The target is a putative ribosomal-protein-alanine acetyltransferase from the NPAAA clade, possibly just one domain of it: MRKKCRDSFGIATHAVKQVVKAAFSEFPHLERLQALVDVENVASQRVLEKAGFQREGVLRKYVVIKGKSRDMITFSVLPNDPLS

The starting nanobody, numbered sequentially along its chain, is: QVQLQESGGGLVQAGGSLRLSCTYSGQTLGVNLIGWFRQAPGKERETVATIRLSDGSTQYADAVKGRFTISRDNAKDTVYLEMNSLKPEDTAVYYCASFSTVFGILFQLNWGQGTQVTVSS

Backbone model:
Amino acid sequence: MRKKCRDSFGIATHAVKQVVKAAFSEFPHLERLQALVDVENVASQRVLEKAGFQREGVLRKYVVIKGKSRDMITFSVLPNDPLS
Amino acid sequence: QVQLQESGGGLVQAGGSLRLSCTYSGQTLGVNLIGWFRQAPGKERETVATIRLSDGSTQYADAVKGRFTISRDNAKDTVYLEMNSLKPEDTAVYYCASFSTVFGILFQLNWGQGTQVTVSS
Repeated sequence: MRKKCRDSFGIATHAVKQVVKAAFSEFPHLERLQALVDVENVASQRVLEKAGFQREGVLRKYVVIKGKSRDMITFSVLPNDPLS
Repeated sequence: QVQLQESGGGLVQAGGSLRLSCTYSGQTLGVNLIGWFRQAPGKERETVATIRLSDGSTQYADAVKGRFTISRDNAKDTVYLEMNSLKPEDTAVYYCASFSTVFGILFQLNWGQGTQVTVSS
């Protein structure tokens, strides 16, 4: 029996939680996992919030993407944080 | 265990050149982006250059275009930053970082400890 397809936020949130699990498993001394997303990418910001990341601030012109410096929102999650 | 090691920093006169190296061997999580970053005293850390491991595509900050080149050697799990025509404003600690990218989100998996580049006039 096939599961119904999740909406795009559900699939993305699940994938993000798998990255978190793998990152802390592969890097056992890692005390935090930082995530960066373009300030204009609201959908991915919402995915991080749903996955349990905490917003920490905006890094101005932090990452060059497609030849252009982008303002990035930084989020983090700790090994003991709940992933909702 | 995953290790990320920078090397190649030093003191150089303006107009000179340096090559930085970042070894990312031992990583098993899906690393798909490596970046060079720098932080000068009193300034925020900023991106210098990135390279996508899947297709080798590169991106550069405006301040370094035409002077710096990022490249990779897949056989050695190493990324290089060739820095030419160095200026005093390039003085900073340079960091290598590895990322996994999912849905336009960059997950920073590792940072190096940094290598100092000092450009004198």

Every structure and outcome here reflects how a computer model sees the interface, and none is a laboratory measurement.

We begin with four substitutions in the nanobody: asparagine in place of Gly26, methionine in place of both Gln59 and Phe103, and valine in place of Phe107. The modelled interaction gets much weaker, with no reliable placement on the target. In the starting design, our reference, Phe107 of CDR3 rests among the target's Val16, Val19, Leu33, Ala35, Leu48 and Phe53. Valine is probably too small for that hydrophobic pocket, though the other changes may contribute.

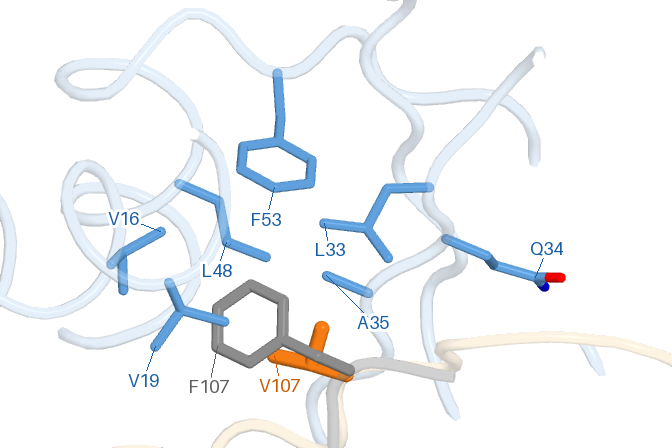
Valine in place of Phe107 near the target's Val19, Leu33, Leu48 and Phe53, with the old side chain gray, the new one orange and target residues blue. Here and below, any dashes link polar atoms that lie close in one sampled model; the text goes by what most predictions agree on, which may be fewer bonds.

Next come tyrosine in place of Phe103, serine in place of Ile105, tryptophan in place of Phe107 and arginine in place of Asn110, all in CDR3. Again the modelled interaction weakens sharply, and the pose is uncertain. Ile105 normally lies against the target's Ser44 and Leu48, and Phe103 against its Ala12. Serine offers little nonpolar surface and the larger rings may not fit, but we cannot separate these effects.

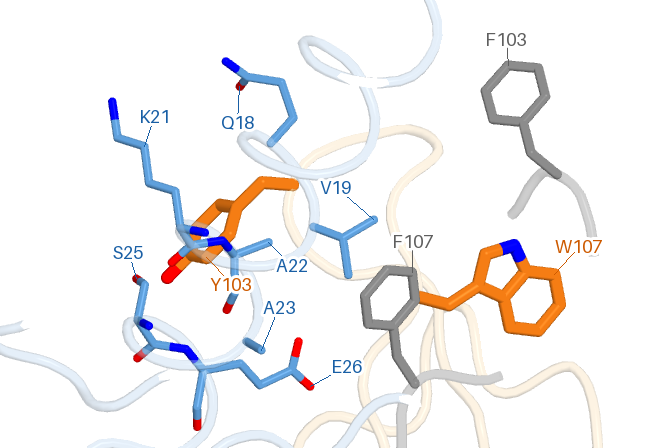
Tryptophan in place of Phe107 and tyrosine in place of Phe103, overlaid on the reference pose, with the target's Val19, Ala22 and Ala23.

Now we put glutamine in place of Leu29, methionine in place of Gln59, tryptophan in place of Leu106 and isoleucine in place of Leu109. The modelled interaction gets weaker. Position 29, in CDR1, lets go of the target's Ala23 and Glu26. In CDR2, methionine cannot reproduce glutamine's hydrogen bonds to the target backbone at Lys66 and Gly67. Those losses may outweigh the new packing of Trp106 on the target's Leu36 and Val63, and of Ile109 on its Phe27.

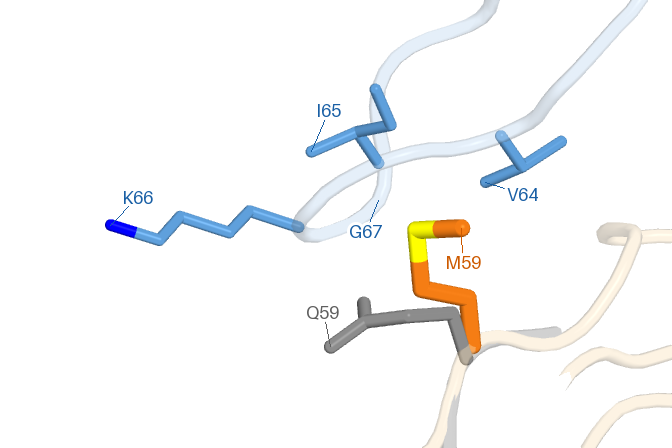
Methionine in place of Gln59, beside the target's Val64, Ile65, Lys66 and Gly67.

With leucine in place of Gln108 alone, the modelled interaction gets stronger. This CDR3 position keeps its backbone hydrogen bond with Gln34, on a target strand, and now packs against that residue too. Since the bond needs no particular side chain, leucine apparently adds contact at little cost. This becomes the reference.

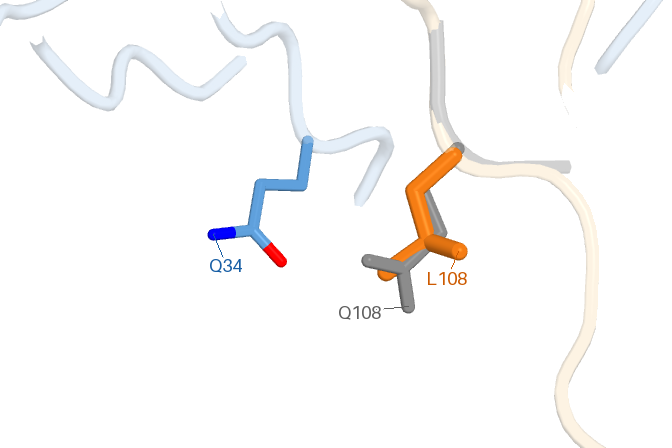
Leucine in place of Gln108, beside the target's Gln34.

The following step puts arginine in place of Leu29 and isoleucine in place of Leu106, and the modelled interaction weakens. Ile106 preserves the backbone bond with the target's Leu36, but Arg29 abandons the target's Ala22 and Ala23. A charged side chain is plausibly a poor partner for that nonpolar helix surface.

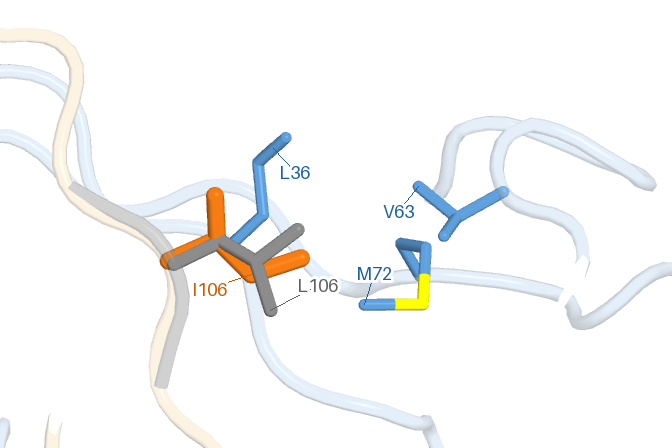
Isoleucine in place of Leu106, with the target's Leu36, Val63 and Met72.

Consider methionine in place of Gln27, valine in place of Phe103, tyrosine in place of Ile105 and asparagine in place of Leu108. These leave the modelled interaction far weaker, without a dependable pose. All four original residues touch the target, Gln27 at its Phe27, so shrinking some side chains while enlarging another may disturb the fit in several places.

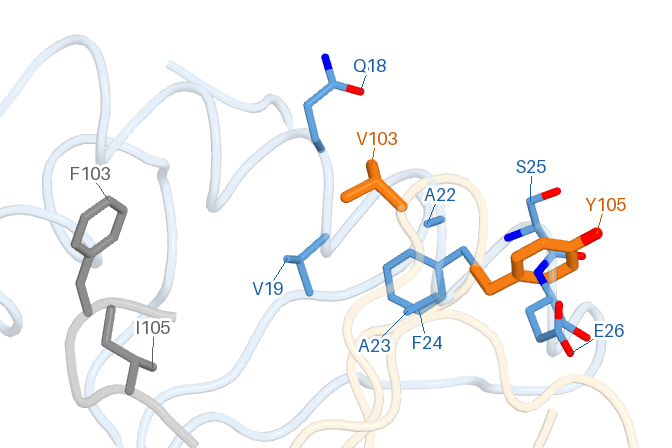
Tyrosine in place of Ile105 and valine in place of Phe103, overlaid on the reference pose, with the target's Val19, Ala22 and Ala23.

Valine in place of Ser100, together with leucine in place of Val102, makes the modelled interaction stronger. Val102 only grazed the target's helix, whereas the longer leucine settles on its Ala15. The nanobody's Phe103 also gains a backbone hydrogen bond to the target's Asn41. Val100 has no lasting contact, so any contribution is probably indirect. Both substitutions join the reference.

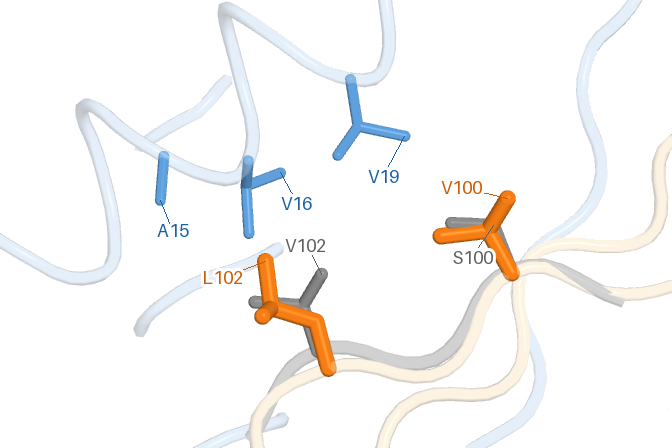
Leucine in place of Val102 and valine in place of Ser100, near the target's Ala15, Val16 and Val19.

We then try serine in place of Phe103 and threonine in place of Phe107. The modelled interaction gets much weaker, and no trustworthy pose emerges. One ring covered the target's Ala12 and Ala15, and the other filled the pocket. Small hydroxyl-bearing side chains would likely leave both surfaces poorly covered.

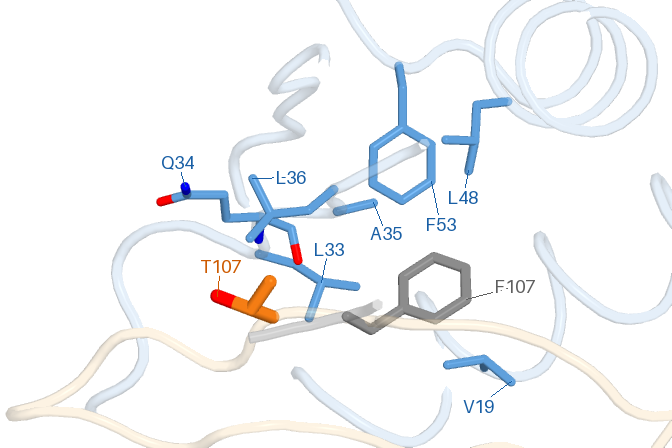
Threonine in place of Phe107, with the target's Val19, Leu33, Ala35, Leu48 and Phe53.

Our next step has serine in place of Leu29, leucine in place of Gly30, phenylalanine in place of Leu106 and glutamate in place of Leu109. The modelled interaction gets much stronger. The pose shifts, and Leu30 takes over the contact with the target's Ala22 from position 29. Phe106 keeps its backbone bond while moving its packing from the target's Val63 to Met72. Glu109 trades packing on the target's Phe27 for a hydrogen bond to its Tyr62. The nanobody's Gln27 gains a bond to the target's Glu26 backbone, while its Thr47 and Gln59 lose some contacts. No single substitution can claim the gain, and all four enter the reference.

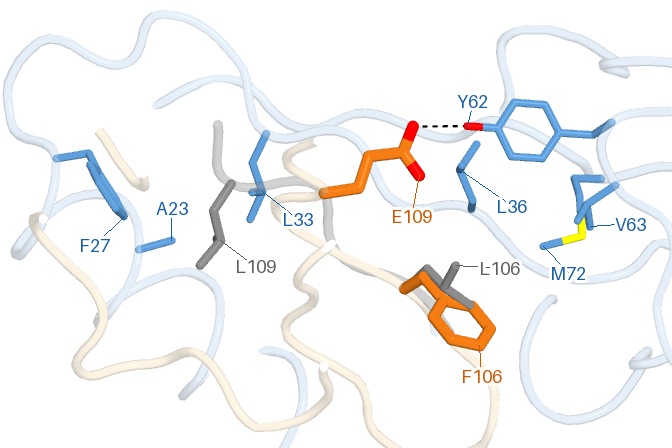
Phenylalanine in place of Leu106 and glutamate in place of Leu109, with the target's Phe27, Leu36, Tyr62 and Met72.

From there we put glutamate in place of Ser29, alanine in place of Gly104, methionine in place of Ile105 and tyrosine in place of Phe106. The modelled interaction is far weaker, and the nanobody's position is unresolved. Glu29 might repel the target's nearby Glu26, or the CDR3 loop might need glycine's flexibility. The contacts cannot decide.

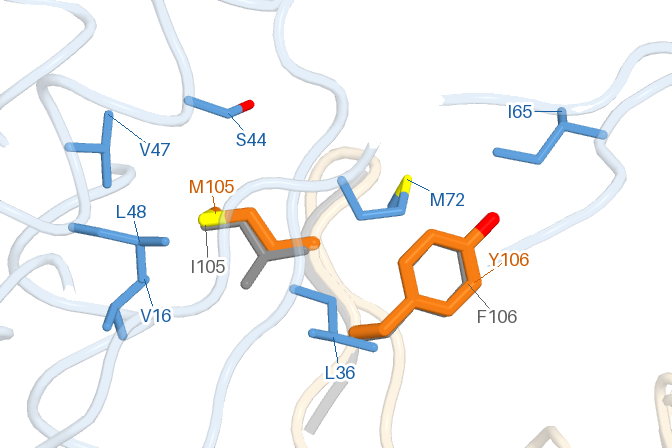
Methionine in place of Ile105 and tyrosine in place of Phe106, with the target's Leu36, Ser44, Leu48 and Met72.

Take valine in place of Ile105 and alanine in place of Leu108. The modelled interaction weakens greatly. Val105 still reaches the target's Leu48 but exchanges its Ser44 for Val37. Leu108 had come to rest on the target's Phe27 and Leu33, whereas alanine offers only a backbone bond with its Gln34. The nanobody's Phe107 also loses the target's Leu33, suggesting that these neighbours support one another.

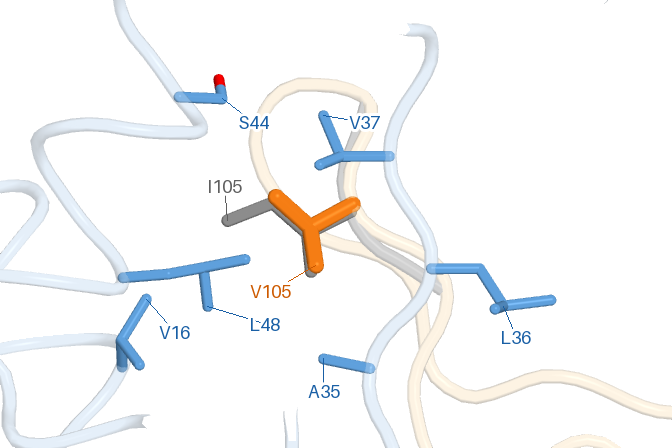
Valine in place of Ile105, near the target's Val37, Ser44 and Leu48.

With tyrosine in place of Phe106 and glycine in place of Leu108, the modelled interaction gets weaker. Tyrosine retains the contacts with the target's Leu36 and Met72. Glycine bonds to the backbone of the target's Gln34 but cannot cover its Phe27 and Leu33, making the missing leucine the likelier cause.

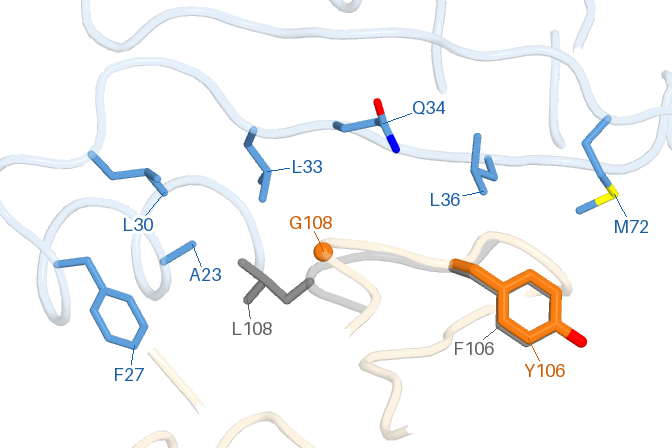
Tyrosine in place of Phe106 and glycine in place of Leu108, with the target's Phe27, Leu33, Gln34, Leu36 and Met72.

Arginine in place of Leu102 and asparagine in place of Ile105 make the modelled interaction much weaker, with no convincing pose. The original side chains lie on the target's Ala15 and Leu48 respectively, and burying charged or polar groups there is probably costly.

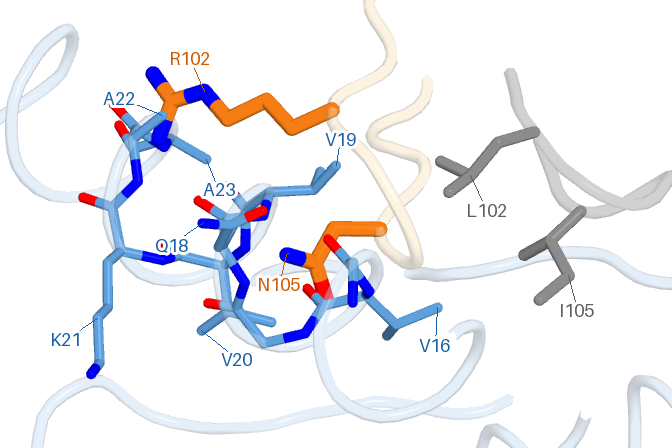
Asparagine in place of Ile105 and arginine in place of Leu102, overlaid on the reference pose, with the target's Ala15, Val16 and Val19.

Now come proline in place of Phe106 and leucine in place of Glu109. The modelled interaction weakens markedly, and the pose moves. Proline retains a backbone bond with the target's Leu36 but loses its Met72, and may strain the loop. Leu109 returns to the target's Phe27, giving up the hydrogen bond to its Tyr62.

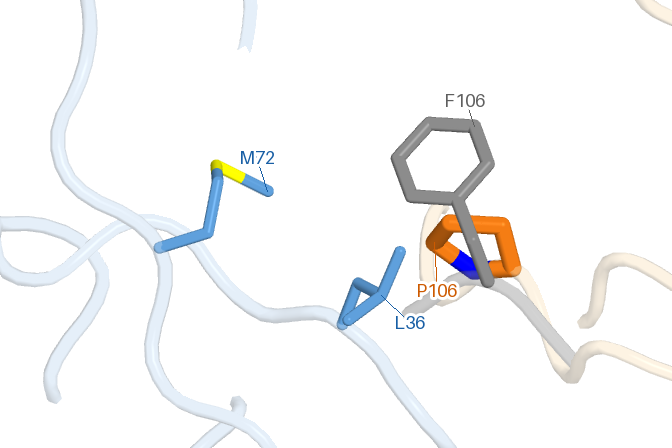
Proline in place of Phe106, beside the target's Leu36 and Met72.

We put isoleucine in place of Phe107, changing nothing else, and the modelled interaction gets far weaker. The ring reached the target's Val19, Leu33, Ala35, Leu48 and Phe53, while isoleucine holds on only to Val19. Being hydrophobic is evidently not enough without the reach to fill this pocket.

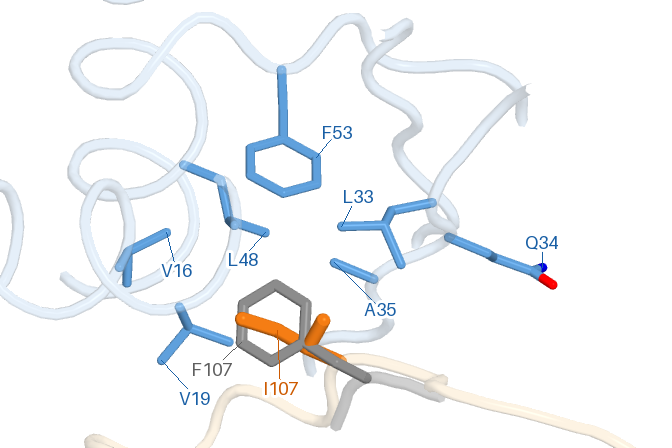
Isoleucine in place of Phe107, with the target's Val19, Leu33, Ala35, Leu48 and Phe53.

Tyrosine in place of Phe107, also alone, makes the modelled interaction much weaker. Most pocket contacts survive, although the one with the target's Leu48 disappears. That seems too little to explain so large a drop, and the likely cost is a hydroxyl buried among nonpolar side chains.

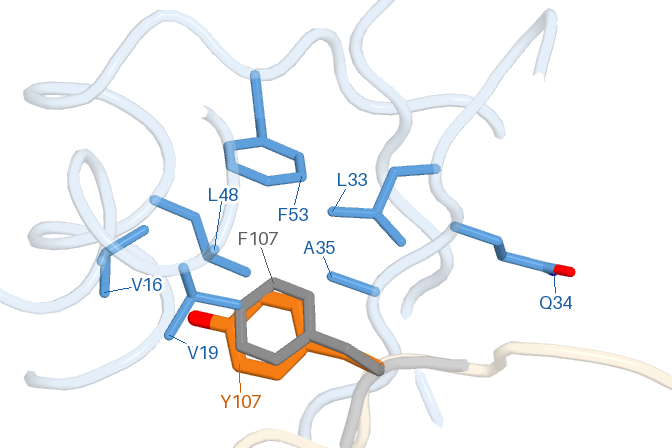
Tyrosine in place of Phe107, with the target's Val19, Leu33, Ala35, Leu48 and Phe53.

The best design therefore carries Ser29, Leu30, Val100, Leu102, Phe106, Leu108 and Glu109. Its modelled interaction is far stronger than at the start, and its interface is predicted with confidence. Its sequence is: QVQLQESGGGLVQAGGSLRLSCTYSGQTSLVNLIGWFRQAPGKERETVATIRLSDGSTQYADAVKGRFTISRDNAKDTVYLEMNSLKPEDTAVYYCASFVTLFGIFFLENWGQGTQVTVSS

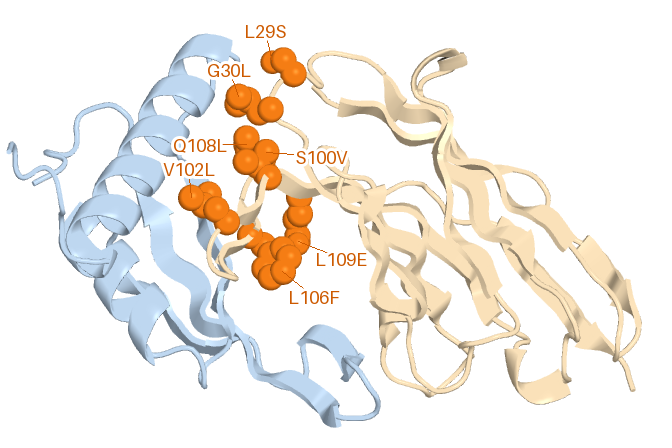
The whole final complex, with the target pale blue, the nanobody pale orange and the side chains that differ from the start as orange spheres.

So what does this target want? The predictions favor, above all, phenylalanine at nanobody position 107, filling the pocket between the target's helices and strand. Around it they favor Phe103 and Leu102 on the target's Ala15, Ile105 on its Leu48, Phe106 pairing with its Leu36 backbone and covering Met72, and Leu108 on its Phe27 and Leu33. At the edges, the favored design has Leu30 on the target's Ala22 and Glu109 bonding to its Tyr62. Framework residues 44 to 47, never varied here, hold the target's Val64, while the nanobody's Asp62 forms a salt bridge with the target's Lys66.

The predictions discourage shrinking Phe107 or adding a hydroxyl to it. They also lean against trimming Leu108, proline at 106, and small or polar side chains at 102, 103 and 105, although those substitutions were only tried in combination with others.